User: The target is TraE from Gammaproteobacteria: MVQVFSKETIVTIQPFTLTEEAWVTKNNASQSYKEAWGFAFAQLLGNVTPGTVDFVKERITPLLSPSIYQDVIDAIEIQAQQIKNDRVTMRFEPRFVEYEPKSDKVFVYGYSYVKGASSNEERSERSYEFAIKISNYAPVLDYIDTYVGKPRTKTVLEQLQRKEENRRKHEEQR
The starting design is a 64-residue minibinder: SEIEMIKKLLKNAPPEDRKEIVKSLFGLFALMIITPELKEFLKELAKEYGLEDDKFYKEILKNN

A model of the two together, with the target as the first chain:
Amino acid sequence: MVQVFSKETIVTIQPFTLTEEAWVTKNNASQSYKEAWGFAFAQLLGNVTPGTVDFVKERITPLLSPSIYQDVIDAIEIQAQQIKNDRVTMRFEPRFVEYEPKSDKVFVYGYSYVKGASSNEERSERSYEFAIKISNYAPVLDYIDTYVGKPRTKTVLEQLQRKEENRRKHEEQR
Amino acid sequence: SEIEMIKKLLKNAPPEDRKEIVKSLFGLFALMIITPELKEFLKELAKEYGLEDDKFYKEILKNN
């Protein structure tokens, strides 16, 4: 079952390959190296069934930094139980990967397809975002988030802040 | 190509650290479908660095 899941997941996405600009040191890496890992993490987290969710947990757990470890494990365990109880199947089709230098984060955007035992498959836009550090040449996840919609980069969030400040200033007049 | 990029990654690292880089790359490629050429190159790396029993390497062979 895991092998079939892994093959189907990989076959449904465009391969993301290392570029000639990829590099890694003991404690750092290039944008392209981090993008490759972010893409892989999004595929791991976005393609889950009741039969594979424990494997997903096993693959991600060793990569979690101490700072997020407990929070992420607690969230995964809750979601894993919900996936098993409701017989949820999740599939993710990535569309693009984006690295933001300002935040040192990788964003992976695509379409998520979620199906319960007795419901039609529901399609939504979904973003994953990761902060990936390097320790002893290996990736360490220092931040994970996922949400419906397009990437909420620092640039986008700053633009939304300015719009809200302008709206409040306008409302305060008269 | 991936093969040339991997060679550059390894060449730029101290010899004593290269095994850890190869282990990390096995973790990455275990999640991907790879070309037969890359698969054979990863086999060569597994032999060179004594990683033929690595679980992610085995997963690469199983999936490809």
Where do they meet?

Expert: Every structure and binding change here is computed, not measured. The binder's first helix lies along the target loop from Leu18 to Val24. Its second helix runs from target Tyr137 across a hydrophobic helical surface, including Ala36, Trp37, Ala40 and Leu44, to Arg59. Each variant is compared with its parent, the best design so far.

User: Binder Leu9 rests against target Trp23, Val24 and Tyr33, and binder Leu31 against target Ala40, Leu44 and Arg59. Would L9Y/L31F be a gain or a loss for binding?

Expert: A predicted loss. The variant has no reliable placement on the target, so neither ring can be singled out.

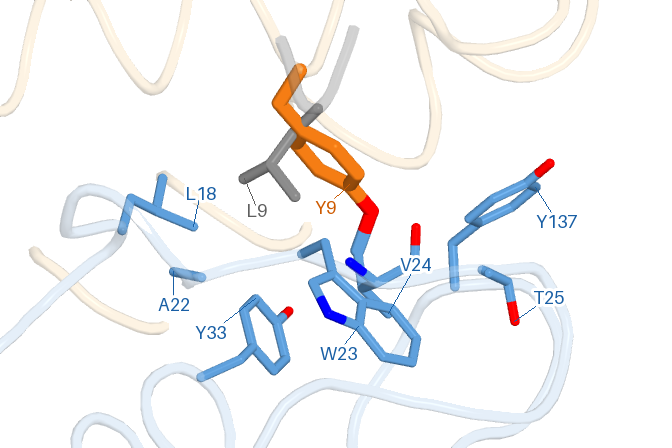
L9Y near target Trp23, Val24 and Tyr33, with the old side chain gray, the new one orange and target residues blue. Here and below, any dashes link polar atoms that lie close in one sampled model; the text follows the consensus of the predictions, so the two can differ.

User: Binder Phe29, in helix 2, has no stable contact, while Met32 in the following loop touches target Phe16. Is the binder worse after F29L/M32E?

Expert: Yes, it is predicted to bind worse, and its position is uncertain. Putting a charge at a hydrophobic contact may contribute.

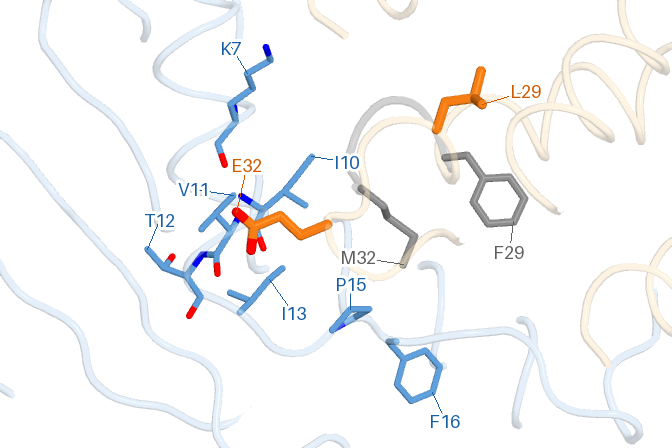
F29L/M32E overlaid on the parent's pose, near target Ile13, Pro15 and Phe16.

User: Binder Asp17 hydrogen-bonds to target Tyr137, Leu31 covers the target's Leu44 patch, and binder loop residue Ile33 has no lasting contact. With D17E/L31F/I33L, does binding go down?

Expert: Yes, predicted binding drops. No dependable structure shows why. L31F appears in a second losing variant, but again in company.

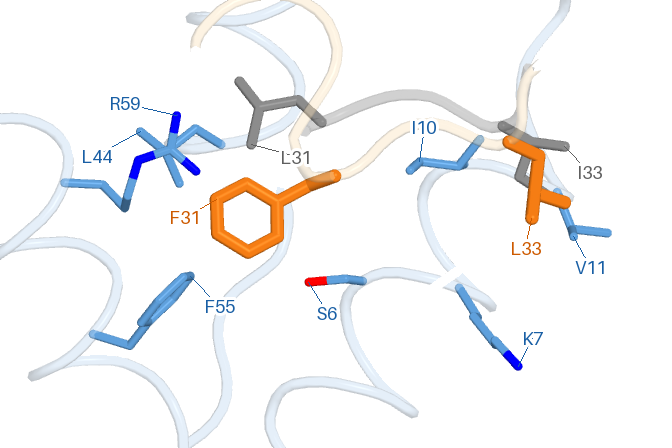
L31F/I33L overlaid on the parent's pose, near target Leu44, Phe55 and Arg59.

User: In binder helix 2, Leu28 contacts target Ala36 and Trp37, while Ala30 grazes target Arg59, which binder Leu31 also meets. Is L28T/A30Y/L31D a gain or a loss?

Expert: A computed loss, with no trustworthy pose. Trading two leucines for polar side chains probably suits this greasy surface poorly.

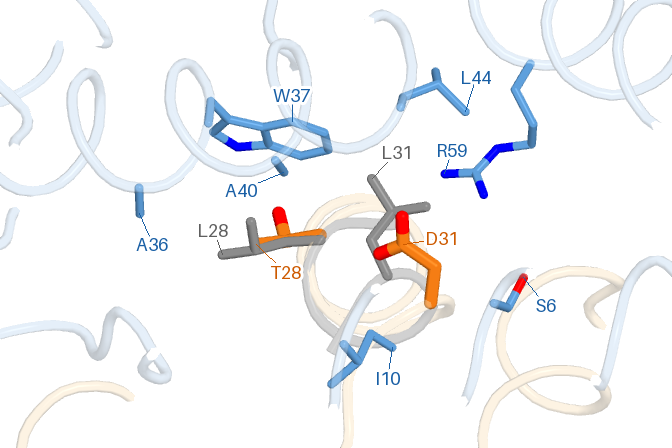
L28T/L31D overlaid on the parent's pose, near target Trp37, Ala40 and Leu44.

User: On that helix, Ser24 hydrogen-bonds to the backbone of target Tyr137, and the Gly27 backbone to target Arg59, beside binder Leu31. Does S24P/G27E/L31M make a worse binder?

Expert: No, it is predicted to bind far better and becomes the parent. Pro24 meets target Ala138, Glu27 lies against target Trp37 and Leu63, and Met31 reaches target Trp37 and Arg59. The new packing seems to outweigh losing both hydrogen bonds and binder Met5's contact with target Leu18, though no replacement can take sole credit.

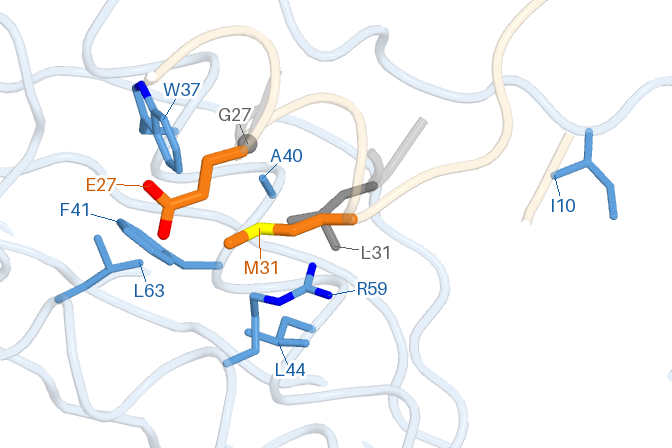
G27E/L31M near target Trp37, Arg59 and Leu63.

User: Binder Met5 touches target Ala22, binder Glu20 skims target Asn136 and Tyr137, and Glu27 has those new contacts. If I introduce M5Y/E20K/E27G, does binding fall?

Expert: No, it holds steady in the prediction, and the parent stays. Tyr5 hydrogen-bonds to target Ser32 and the Tyr33 backbone, and Lys20 leans on target Tyr137, but Gly27 gives up most of its packing. Gains and losses may cancel.

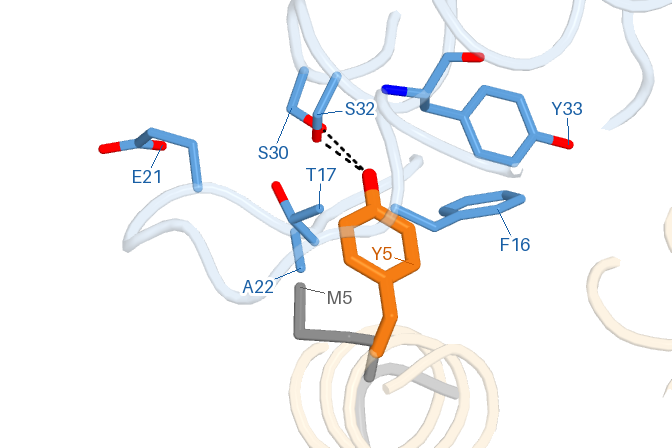
M5Y near target Phe16, Ser32 and Tyr33.

User: Binder Asp17 bonds to target Tyr137, and Met31 contacts target Trp37 and Arg59. Would D17N/M31I help or hurt?

Expert: It hurts predicted binding. Asn17 keeps the hydrogen bond, whereas Ile31 exchanges target Trp37 for Ala40 and Leu44. That points toward position 31, where branched isoleucine may lack methionine's reach.

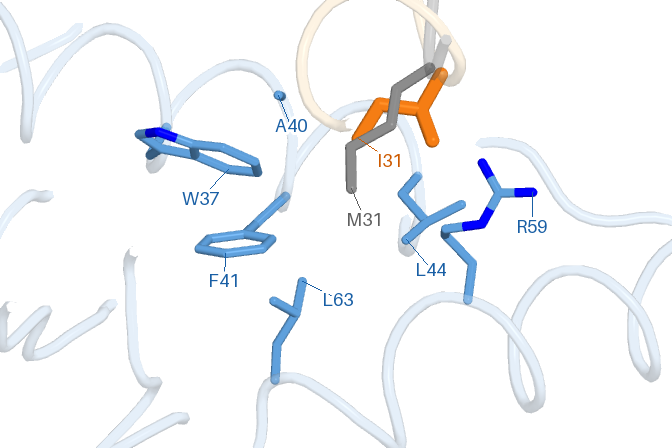
M31I among target Trp37, Ala40 and Leu44.

User: Binder Glu59, in helix 4, touches target Phe55 and forms a salt bridge with target Arg59. Binder Phe29 has no steady partner, and Met31 reaches target Trp37. Is F29L/M31Y/E59D worse than the parent?

Expert: Yes, far worse by prediction. Leu29 finds target Phe16, but Tyr31 keeps only target Arg59, and the shorter Asp59 loses both partners. The missing bridge and thinner packing may act together, so tyrosine alone cannot be blamed.

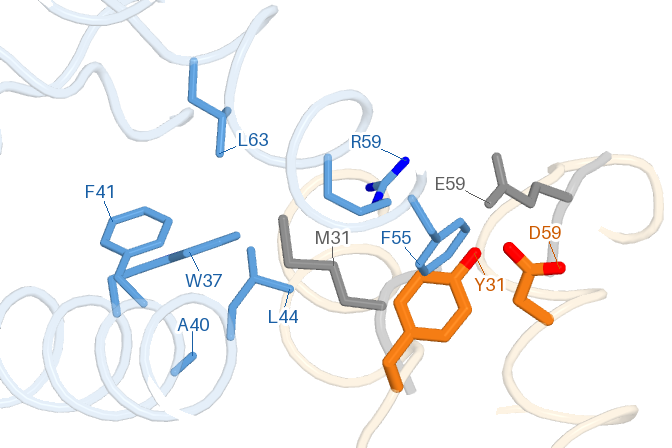
M31Y/E59D near target Trp37, Phe55 and Arg59.

User: Binder Glu2, in helix 1, brushes target Gln14 and Phe16, and Ala30 hardly reaches target Arg59. Does E2Y/A30E lower binding?

Expert: No, computed binding goes up, and both replacements carry forward. Tyr2 lightly touches target Ala36 and Phe39, while Glu30 takes over the bridge to target Arg59 from binder Glu59. Binder Lys8 gains a hydrogen bond to the target Glu20 backbone, and Met31 adds target Phe41. Since the bridge merely changes hands, these indirect gains may matter more.

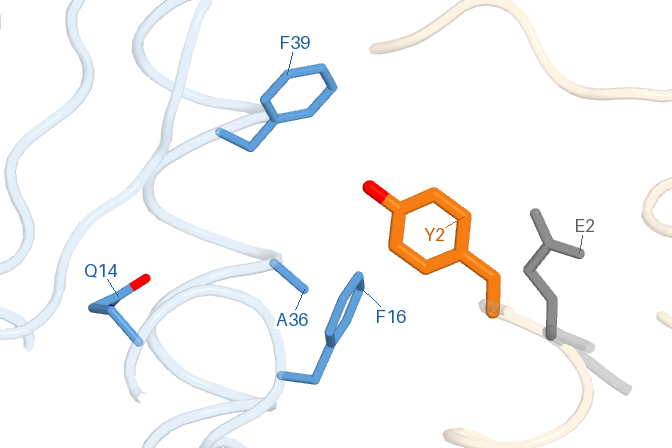
E2Y near target Gln14, Phe16, Ala36 and Phe39.

User: Binder Lys8 and Asn12, in helix 1, hydrogen-bond to the target backbone at Glu20 and Ala22, respectively. Is K8E/N12M a gain or a loss?

Expert: A modelled loss. Glu8 touches target Ala22 and Met12 meets target Trp23, but both bonds disappear. An acid at position 8 may also be unwelcome beside target Glu20 and Glu21.

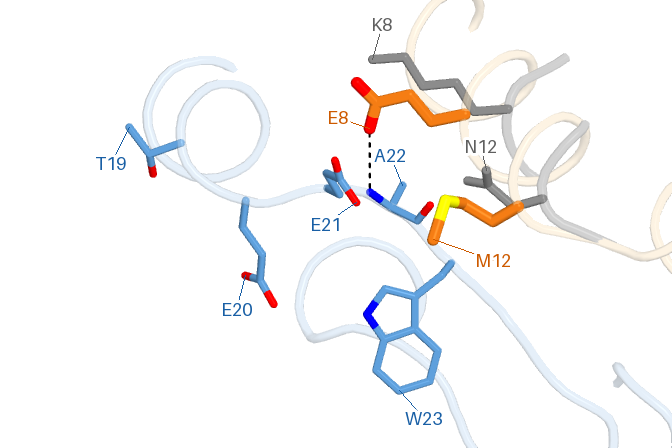
K8E/N12M along target Glu20, Ala22 and Trp23.

User: Binder Glu27 rests on target Trp37, and Met31 now nestles among target Trp37, Ala40, Phe41, Leu44 and Arg59. Is the binder worse after E27R/M31Q?

Expert: Yes, it is expected to bind far worse. Arg27 contacts target Trp37 and Leu63, but Gln31 retains only target Leu44. A polar amide probably substitutes badly for methionine in this hydrophobic pocket. Binder Lys55 also comes near target Arg59, which may repel it.

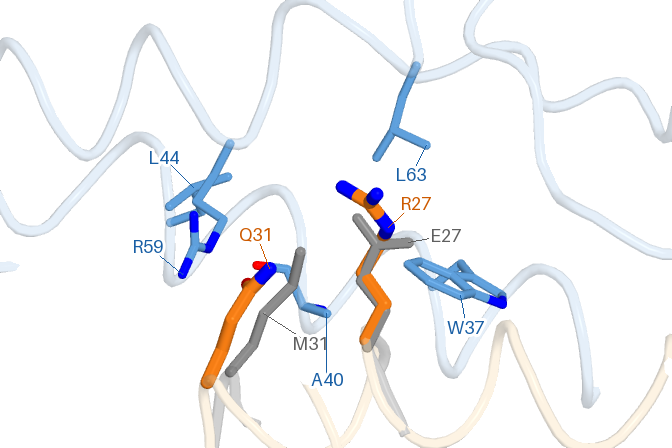
E27R/M31Q near target Trp37, Leu44 and Arg59, with the parent overlaid on the new pose.

User: Binder Lys8 bonds to the target loop, and Met32 now sits against target Ala40. With K8N/M32K, does binding go down?

Expert: Yes, predicted binding drops sharply. Asn8 touches target Glu21 and Ala22 without the backbone bond, Lys32 lies against target Phe39, and binder Met31 loses target Phe41. Shortening position 8 and placing a charge on a nonpolar surface could both contribute.

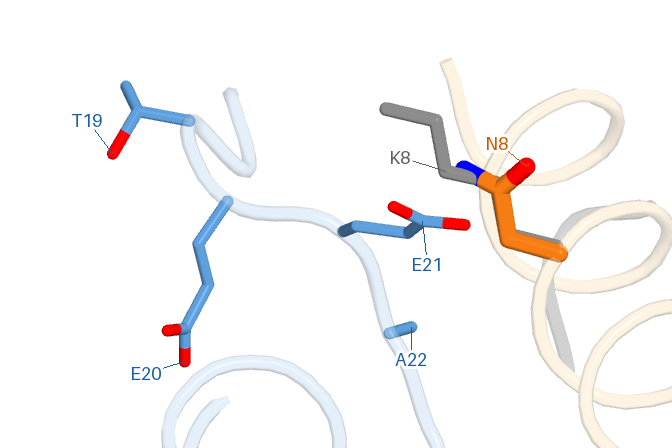
K8N beside target Glu20, Glu21 and Ala22.

User: Binder Tyr2 grazes target Ala36 and Phe39, while Ile21 in helix 2 contacts target Val24 and Tyr137. Would Y2W/I21P be a gain or a loss?

Expert: A large predicted loss, leaving no reliable pose. Proline lacks the backbone hydrogen a helix uses for bonding and may distort this spot, although the binder accommodates it at 24. The tryptophan's share is unknown.

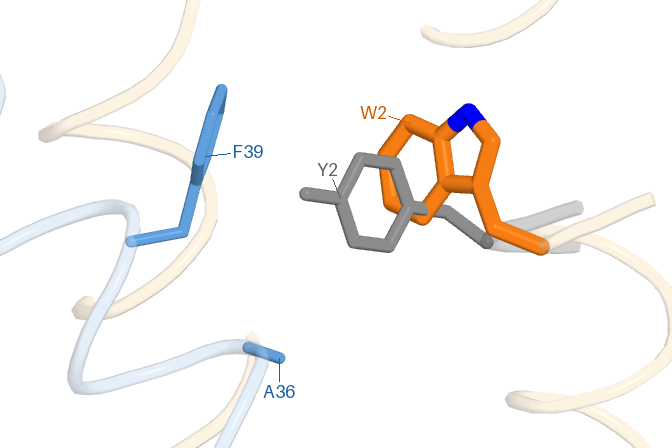
Y2W overlaid on the parent's pose, near target Ala36 and Phe39.

User: Binder Glu30 pairs with target Arg59, and Met31 fills the pocket beside target Trp37. Does E30P/M31G bind worse than the parent?

Expert: Yes, the prediction is worse. Pro30 touches target Arg59 without a salt bridge, and Gly31 has no lasting contact. Emptying the pocket probably costs more than a new backbone hydrogen bond from binder Glu27 to that arginine returns.

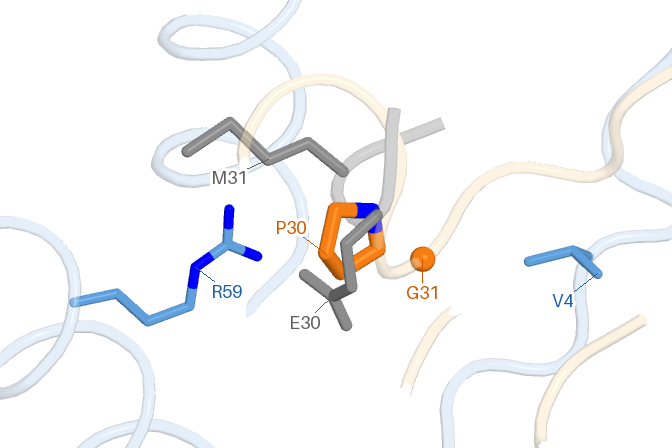
E30P/M31G with target Val4 and Arg59, the parent overlaid on the new pose.

User: Binder Leu9 is tucked against target Ala22, Trp23, Val24 and Tyr33, and Glu30 has its salt bridge. If I introduce L9P/E30W, does binding fall?

Expert: Yes, computed binding falls steeply, and the binder shifts. Pro9 meets target Thr12 instead, Trp30 lies on target Phe55 and Arg59, and binder Lys8 and Asn12 lose their bonds to the loop. Proline plausibly removes an anchor and disturbs helix 1.

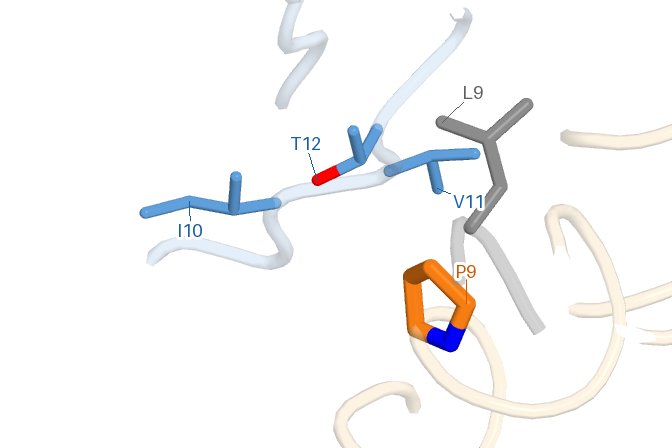
L9P near target Ile10, Val11 and Thr12, with the parent overlaid on the new pose.

User: Binder Leu28 contacts target Ala36 and Trp37, one turn from Met31 in its pocket. Would L28I/M31V help or hurt?

Expert: It hurts predicted binding greatly. Ile28 touches target Trp37 and Ala40, and Val31 meets target Leu44, Phe55 and Arg59, but binder positions 27 and 31 both lose the tryptophan. Side chains that branch next to the backbone may fit poorly here, and they also favor helices less.

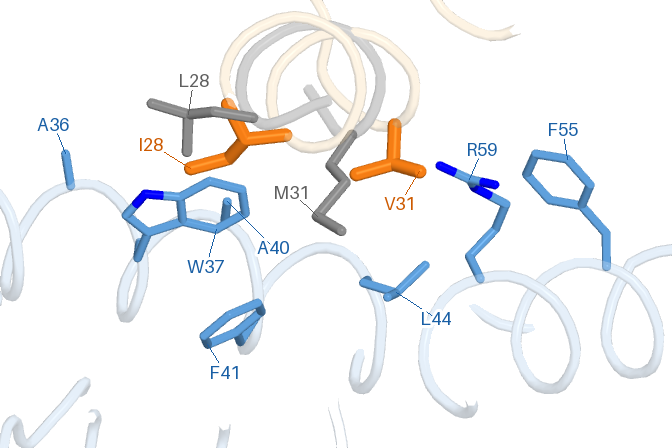
L28I/M31V near target Trp37, Ala40 and Leu44.

User: With binder Leu28 on target Ala36 and Trp37, and Glu30 bridging to target Arg59, is the binder worse after L28M/E30A?

Expert: No, it is predicted to bind better and becomes the parent. Met28 keeps the same partners, and Ala30 only skims target Arg59. Binder Glu59 recovers that salt bridge, while Glu27 regains target Leu63. Flexible methionine may fit more comfortably, and Glu30 seems dispensable when another acid steps in.

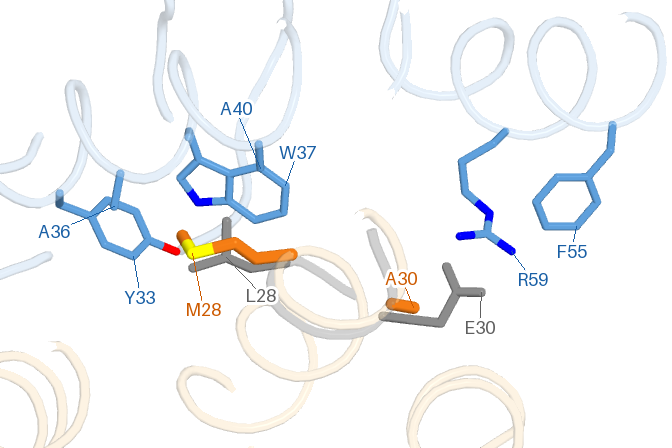
L28M/E30A near target Ala36, Trp37 and Arg59.

User: Ser1, at the binder's tip, has no stable contact, and Asn12 bonds to the target Ala22 backbone. Does S1T/N12Y reduce binding?

Expert: No, modelled binding holds steady, and the parent is kept. Thr1 brushes target Leu18, and Tyr12 trades the bond for packing against target Trp23. This tolerance suggests that the K8E/N12M loss owes more to position 8.

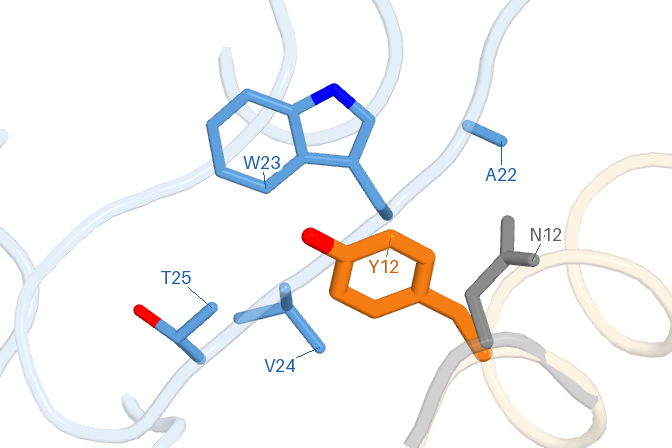
N12Y beside target Ala22, Trp23 and Val24.

User: Binder Tyr2 still grazes target Ala36 and Phe39, and Met31 occupies its pocket. Is Y2F/M31Y a gain or a loss?

Expert: Neither, by prediction, so the parent stays. Phe2 settles against target Phe16 and Phe39. Tyr31 keeps target Ala40, Leu44 and Arg59 but loses Trp37 and Phe41. A ring at 31 is therefore tolerable in this setting, perhaps offset by closer packing at position 2.

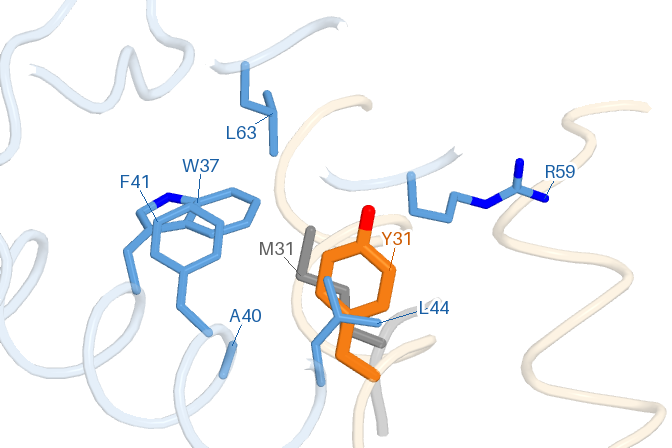
M31Y among target Trp37, Ala40, Leu44 and Arg59.

User: Which design comes out best overall?

Expert: The one carrying E2Y/S24P/G27E/L28M/L31M, with position 30 back at alanine. It is predicted to bind far better than the start, with a confidently modelled interface.

Its sequence is: SYIEMIKKLLKNAPPEDRKEIVKPLFEMFAMMIITPELKEFLKELAKEYGLEDDKFYKEILKNN

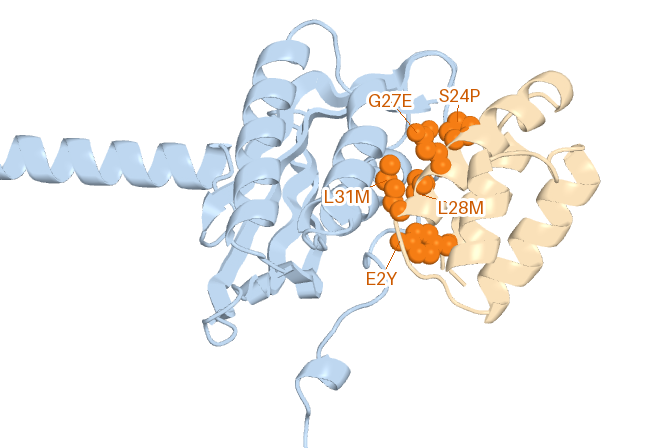
The final complex, with the target pale blue, the binder pale orange and side chains that differ from the start as orange spheres.

User: What does this target want from a binder?

Expert: The predictions favor flexible hydrophobic side chains around target Trp37: methionine at binder positions 28 and 31, supported by Glu27 and Met32. Binder Leu9 and Ile21 supply nonpolar packing near target Val24, and Pro24 covers target Ala138. Around that core, they favor binder Lys8 bonding to the acidic target loop, Asp17 bonding to target Tyr137, and a glutamate within reach of target Arg59. Binder positions 2, 5 and 12 appear to accept aromatic rings.

They disfavor small, beta-branched or strongly polar residues at binder position 31, charges at 32, loss of Lys8, and proline at 9 or 21. Because every variant combines replacements, each of these preferences is an inference.